The target was a thioredoxin-like fold domain-containing protein from Hungatella, possibly a single domain of it. Its binding site combined part of a helix with neighbouring loops rich in aromatic and aliphatic side chains.

Target sequence: MKKVLMMIQESCPYCRQALRMMDELKAERPEFQAVEVKIVDENREKAFADSLDYWYVPTYFVDGVKVHEGVLTVDKVRKVYERALDL

Starting minibinder, 90 residues: SQAELERAAKEALEREFRKLLEAERTSRSRAELIAAMEVILEEMREVYEFLKAAGASPGILDFKFEVIQYSEMEIEKLRRELREEEAAAQ

All structures and binding outcomes described here were computed, and none came from an assay.

In the starting model, the binder's first helix laid Leu13, Phe17, Leu20, Leu21 and Glu24 across target Tyr14, Trp55, Tyr56 and the stretch from Glu69 to Val71. Its second helix brought Leu33 to target Trp55. Its third gathered Phe63, Glu66, Val67 and Tyr70 around target Pro13. Each candidate was made from, and compared with, the best design up to that point, called the parent.

## Candidate 1

Leu33 to Tyr left the design a weaker binder in the prediction. The leucine, on the second helix, had rested against target Trp55. The variant could not be placed reliably on the target, so crowding by the larger ring was only a possible explanation.

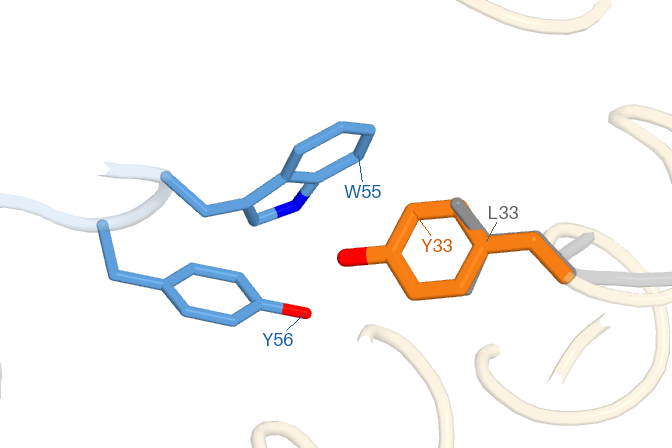
Leu33 to Tyr laid onto the parent's pose, with the old side chain gray, the new one orange, and target Trp55 and Tyr56 blue. Each close-up shows one of several predicted models, with close polar atoms joined by dashes; the discussion ignores those that don't recur across predictions.

## Candidate 2

Here Glu24 to Arg and Glu74 to Met raised predicted binding. Glu24 had contacted target Trp55 and Tyr56, whereas arginine kept only Trp55. Position 74 went from grazing target Gln9 to grazing target Tyr56. A cation plausibly suited the electron-rich tryptophan ring better than a carboxylate, although this comparison could not divide the credit. Both substitutions were carried forward.

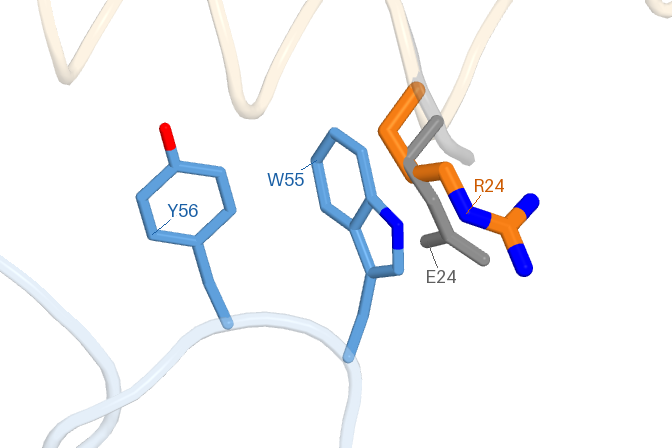
Glu24 to Arg beside target Trp55 and Tyr56.

## Candidate 3

With Leu13 to Phe and Leu21 to Gln, computed binding came out far weaker than for the parent. These first-helix leucines had lain against target Tyr14 and Trp55, respectively. One substitution added bulk and the other polarity, and either might have disturbed the hydrophobic fit. No dependable bound structure emerged.

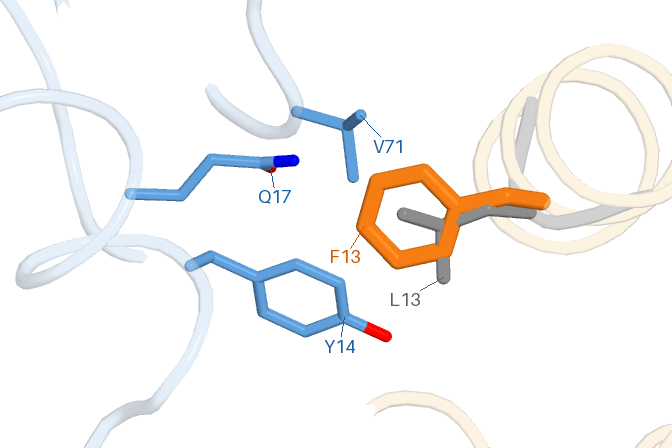
Leu13 to Phe near target Tyr14, Gln17 and Val71.

## Candidate 4

Leu13 to Phe alone made a far weaker predicted binder. Its placement was again uncertain, so this substitution sufficed for a large loss without any change at position 21. The space beside target Tyr14 probably accommodated leucine but not a larger, rigid ring.

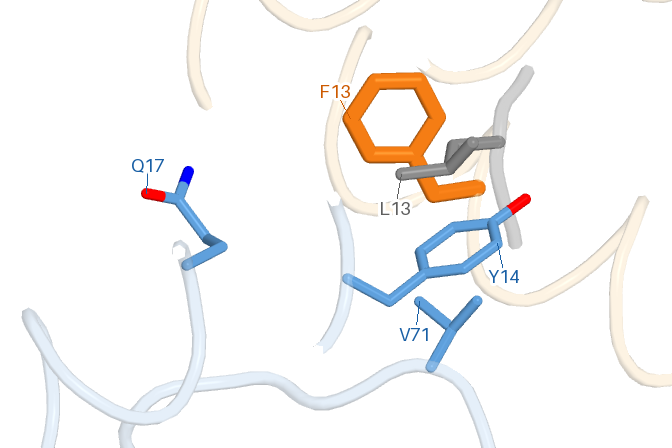
Leu13 to Phe with target Tyr14, Gln17 and Val71.

## Candidate 5

Phe63 to Leu lowered modelled binding. On the third helix, the phenylalanine had spanned target Pro13 and Gln17, but leucine reached only Gln17. Aromatic faces sit well against proline rings, and losing that pairing may have outweighed the contacts gained elsewhere with target Trp55 and Tyr56.

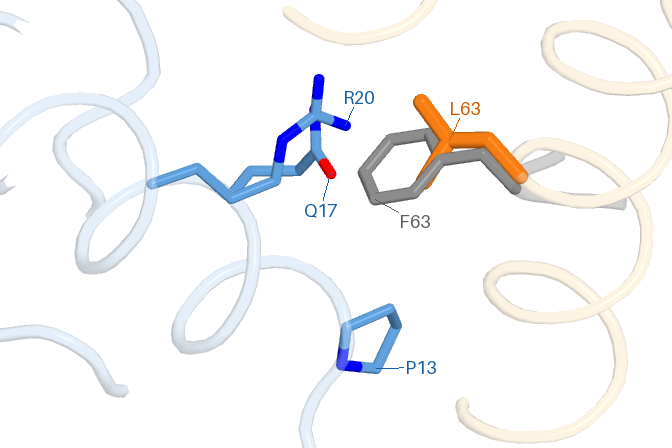
Phe63 to Leu beside target Pro13, Gln17 and Arg20.

## Candidate 6

With Phe17 to Ile, predicted binding fell below the parent's. The first-helix ring had covered target Tyr56, Glu69, Gly70 and Val71. Isoleucine picked up target Tyr14 but gave up Glu69 and Gly70. Glycine leaves its backbone exposed, and a flat ring probably covered that surface better than a branched chain.

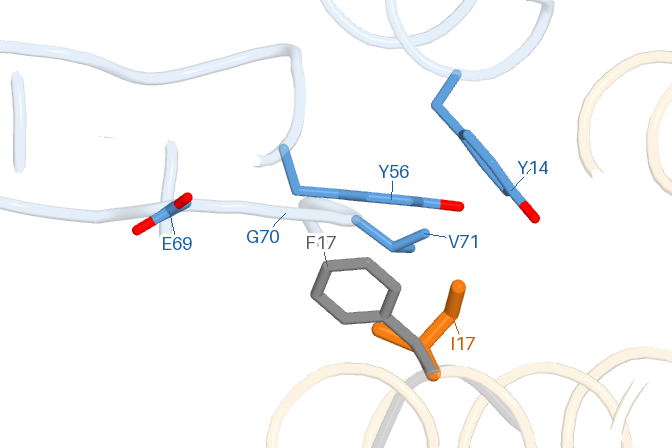
Phe17 to Ile among target Tyr14, Tyr56, Glu69, Gly70 and Val71.

## Candidate 7

Met37 to Arg yielded a stronger binder in the calculation. The second-helix methionine had made no persistent target contact, and arginine only brushed target Tyr56. However, binder Leu20, Leu21 and Arg24 all gained contact with that tyrosine, suggesting an indirect benefit through the seating of the first helix. This candidate became the parent.

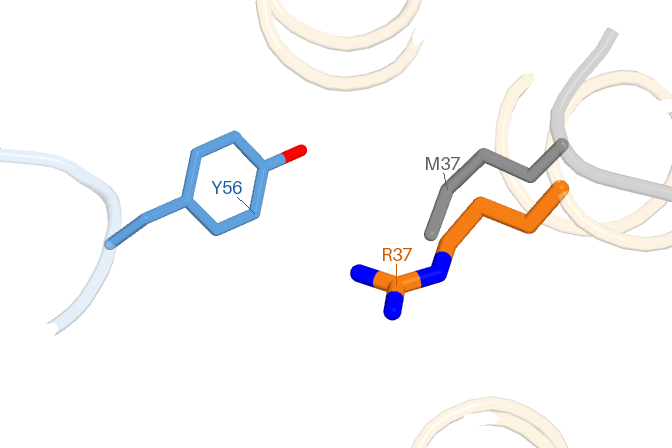
Met37 to Arg near target Tyr56.

## Candidate 8

Here Phe17 to Ile and Glu66 to Ala sharply lowered predicted binding. The pair removed both the ring over target Gly70 and a salt bridge to target Arg16, and the complex could not be modelled with confidence. Ile17 alone had cost less in an earlier parent, which suggested, without isolating it, a contribution from the salt bridge.

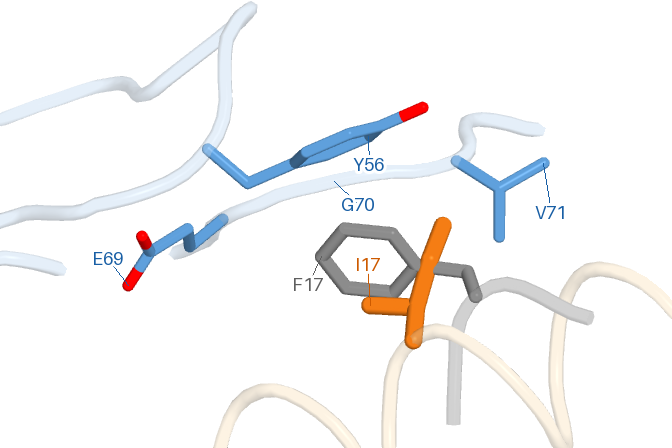
Phe17 to Ile with target Tyr56, Glu69, Gly70 and Val71.

## Candidate 9

With Leu20 to Tyr and Phe63 to Leu, computed binding was far weaker than the parent's. Leu20 had met target Tyr56 through both packing and a backbone hydrogen bond, while Phe63 had covered target Pro13 and Gln17. A bulky tyrosine may have compounded the penalty seen earlier for Leu63, but no reliable structure was available to show it.

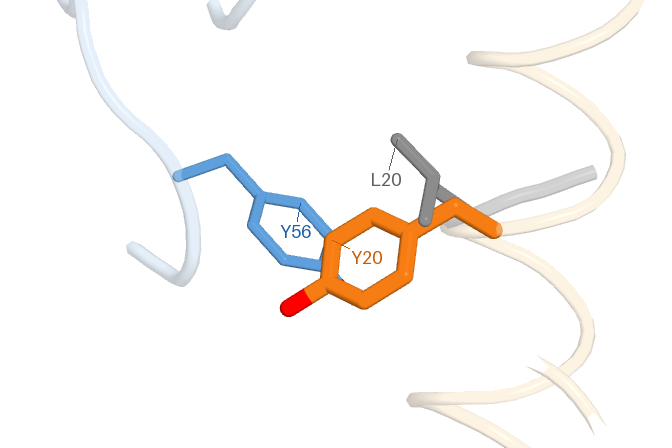
Leu20 to Tyr laid onto the parent's pose beside target Tyr56.

## Candidate 10

Lys10 to Gln left the design a far stronger predicted binder. The first-helix lysine had simply leaned on target Thr73. Glutamine instead hydrogen-bonded to target Gln17 and the backbone of target Leu72, while binder Arg37 gained a hydrogen bond to target Tyr56. An amide can both donate and accept hydrogen bonds, whereas lysine's charged amine only donates, which probably explained the better fit. Gln10 was retained.

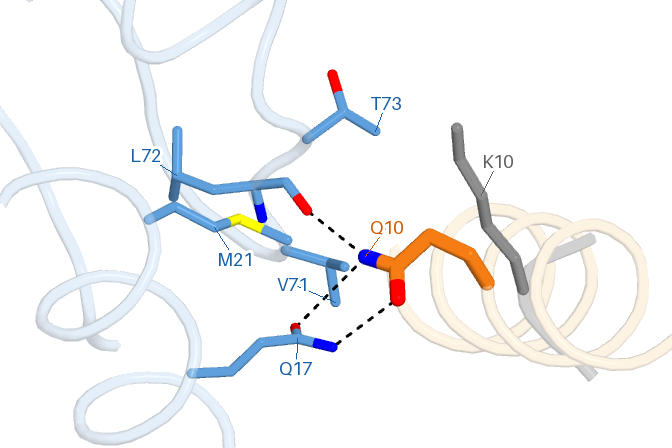
Lys10 to Gln among target Gln17, Met21, Val71, Leu72 and Thr73.

## Candidate 11

Phe17 to Leu reduced computed binding. Leucine held target Gly70 and Val71 but no longer reached Tyr14 or Tyr56, and binder Gln10 lost its hydrogen bonds. As with isoleucine, hydrophobicity without the breadth of a ring appeared insufficient.

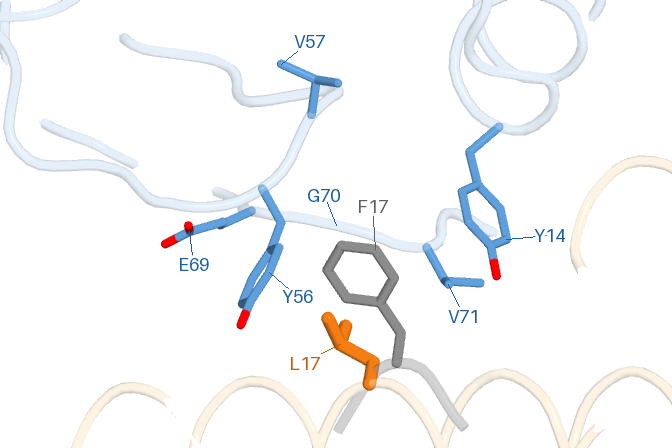
Phe17 to Leu amid target Tyr14, Tyr56, Gly70 and Val71.

## Candidate 12

With Leu33 to Asp and Lys64 to Tyr, modelled binding came out far below the parent's. Leu33 had only skimmed target Tyr56, and neither Lys64 nor the new residues engaged the target consistently. Binder Tyr70 lost contact with target Tyr14, but the contacts did not account for so large a loss. Aspartate, a poor helix former, may have unsettled the second helix.

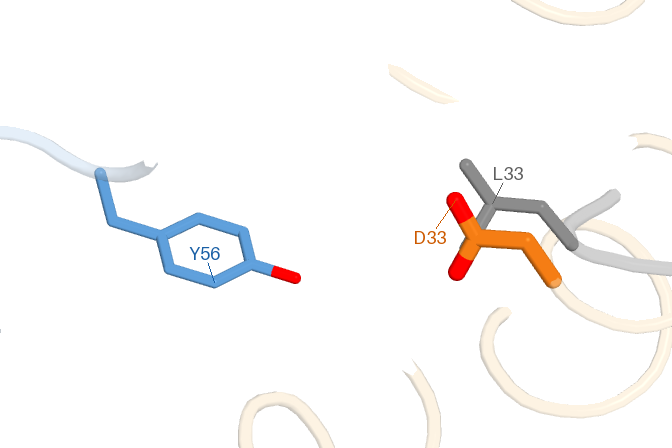
Leu33 to Asp near target Tyr56.

## Candidate 13

Arg24 to Phe produced a far weaker binder in the prediction. The ring kept arginine's contact with target Trp55 but not with Tyr56. Binder Arg37 also lost its hydrogen bond to that tyrosine, and binder Glu14 lost a salt bridge to target Lys76. Arginine's reach and charge seemed to suit this aromatic patch better than another ring.

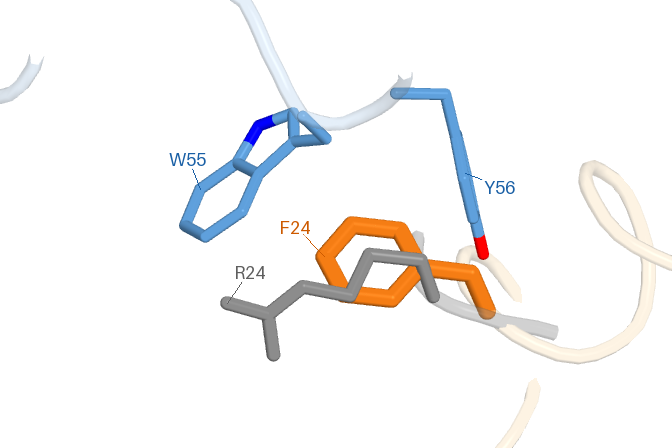
Arg24 to Phe beside target Trp55 and Tyr56.

## Candidate 14

Here Phe17 to Asp and Phe63 to Glu greatly lowered expected binding. Asp17 hydrogen-bonded to the backbone of target Val71 but lost Tyr14 and Tyr56. Glu63 left target Pro13 and only grazed Gln17 and Arg20. The new bond presumably could not repay the lost aromatic packing and the cost of stripping water from a carboxylate.

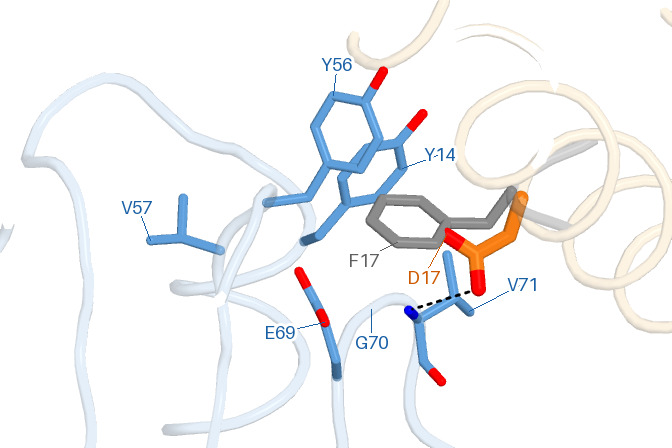
Phe17 to Asp amid target Tyr14, Tyr56, Gly70 and Val71.

## Candidate 15

With Arg24 to Glu, predicted binding was far weaker than for the parent. Glutamate stayed against target Tyr56 and even hydrogen-bonded to it, but lost Trp55. This reversal isolated position 24 and, together with the phenylalanine result, supported a preference for a long cation beside the two rings.

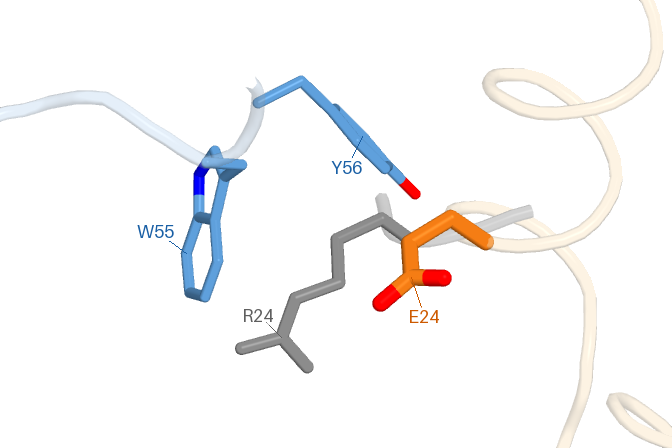
Arg24 to Glu next to target Trp55 and Tyr56.

## Candidate 16

Leu21 to His and Phe63 to Val left a far weaker computed binder. Leu21 had contacted target Tyr56 and Glu69, whereas histidine scarcely reached Tyr56. The short valine lost phenylalanine's hold on target Pro13 and Gln17. Packing thus thinned on two helices at once, and neither substitution could be blamed alone.

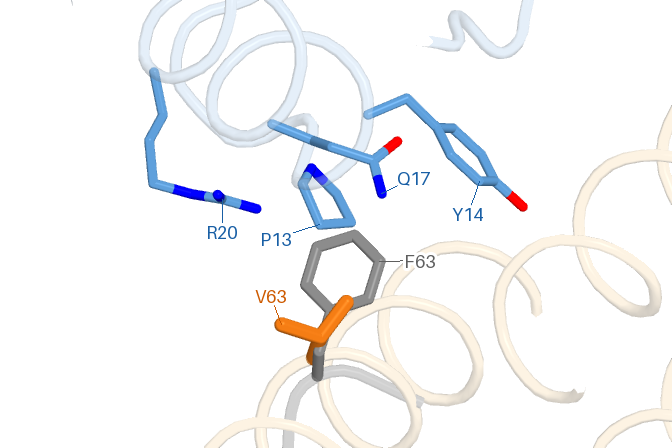
Phe63 to Val near target Pro13, Tyr14, Gln17 and Arg20.

## Candidate 17

Together, Leu20 to Met and Arg25 to Lys raised modelled binding. In the parent, Leu20 had made only glancing contact with target Tyr14 and Tyr56, and Arg25 had no lasting target partner. The flexible methionine settled against target Tyr14, and lysine reached target Trp55. Either contact could have supplied the gain, and both substitutions were kept.

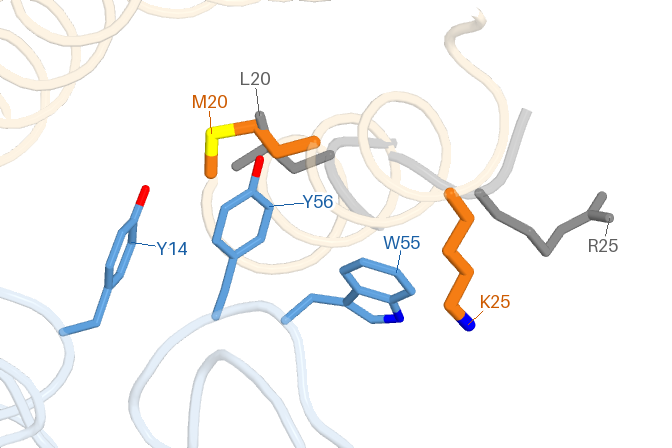
Leu20 to Met and Arg25 to Lys with target Tyr14, Trp55 and Tyr56.

## Candidate 18

With Glu14 to Lys, predicted binding came out weaker than for the parent. Both side chains lay against target Val71, although binder Leu21 lost contact with target Glu69. The local contacts explained little. Repulsion from target Lys76, which had paired with the glutamate in an earlier parent, was one possibility.

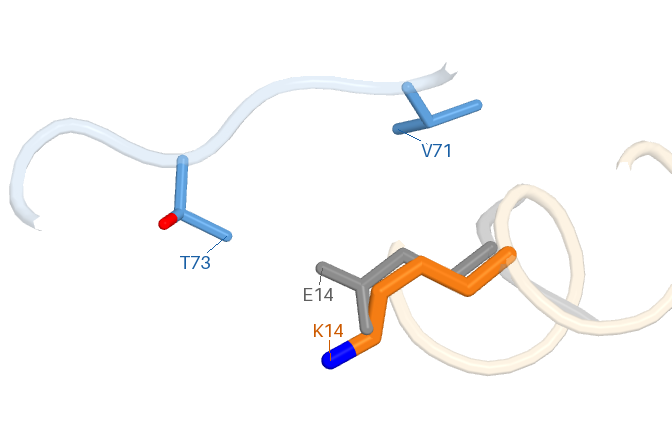
Glu14 to Lys beside target Val71 and Thr73.

## The resulting interface

Candidate 17 was the best overall, with a confidently modelled interface and far stronger predicted binding than the start. It carried Lys10 to Gln, Leu20 to Met, Glu24 to Arg, Arg25 to Lys, Met37 to Arg and Glu74 to Met.

Final sequence: SQAELERAAQEALEREFRKMLEARKTSRSRAELIAAREVILEEMREVYEFLKAAGASPGILDFKFEVIQYSEMMIEKLRRELREEEAAAQ

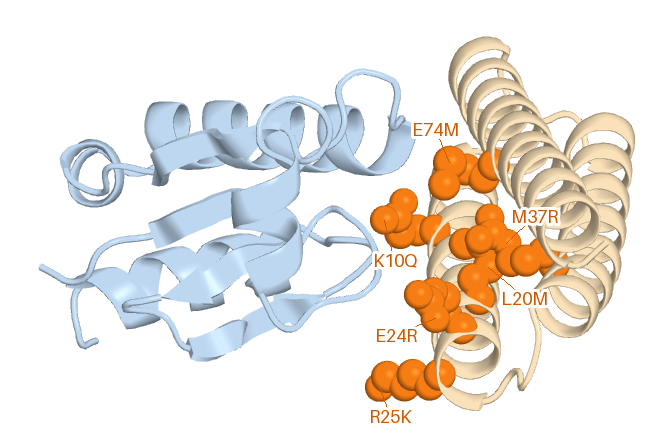
The final complex, with the target pale blue, the binder pale orange, and side chains that differ from the start as orange spheres.

On the binder's first helix, the predictions favored an amide at position 10 to bridge target Gln17 and the Leu72 backbone, leucine at 13, and phenylalanine at 17 to span target Tyr14, Tyr56, Gly70 and Val71. Around target Trp55 and Tyr56 they favored arginine at binder positions 24 and 37, while binder Met20 and Lys25 were supported only as a pair. On the third helix they favored phenylalanine at 63 against target Pro13, and probably glutamate at 66 opposite target Arg16. Binder Val67 and Tyr70 also covered target Pro13 and Tyr14, but were never varied.

The predictions disfavored aromatic replacements at binder positions 13, 24 and 33, charge reversal at 14 or 24, and smaller side chains in place of the rings at 17 and 63.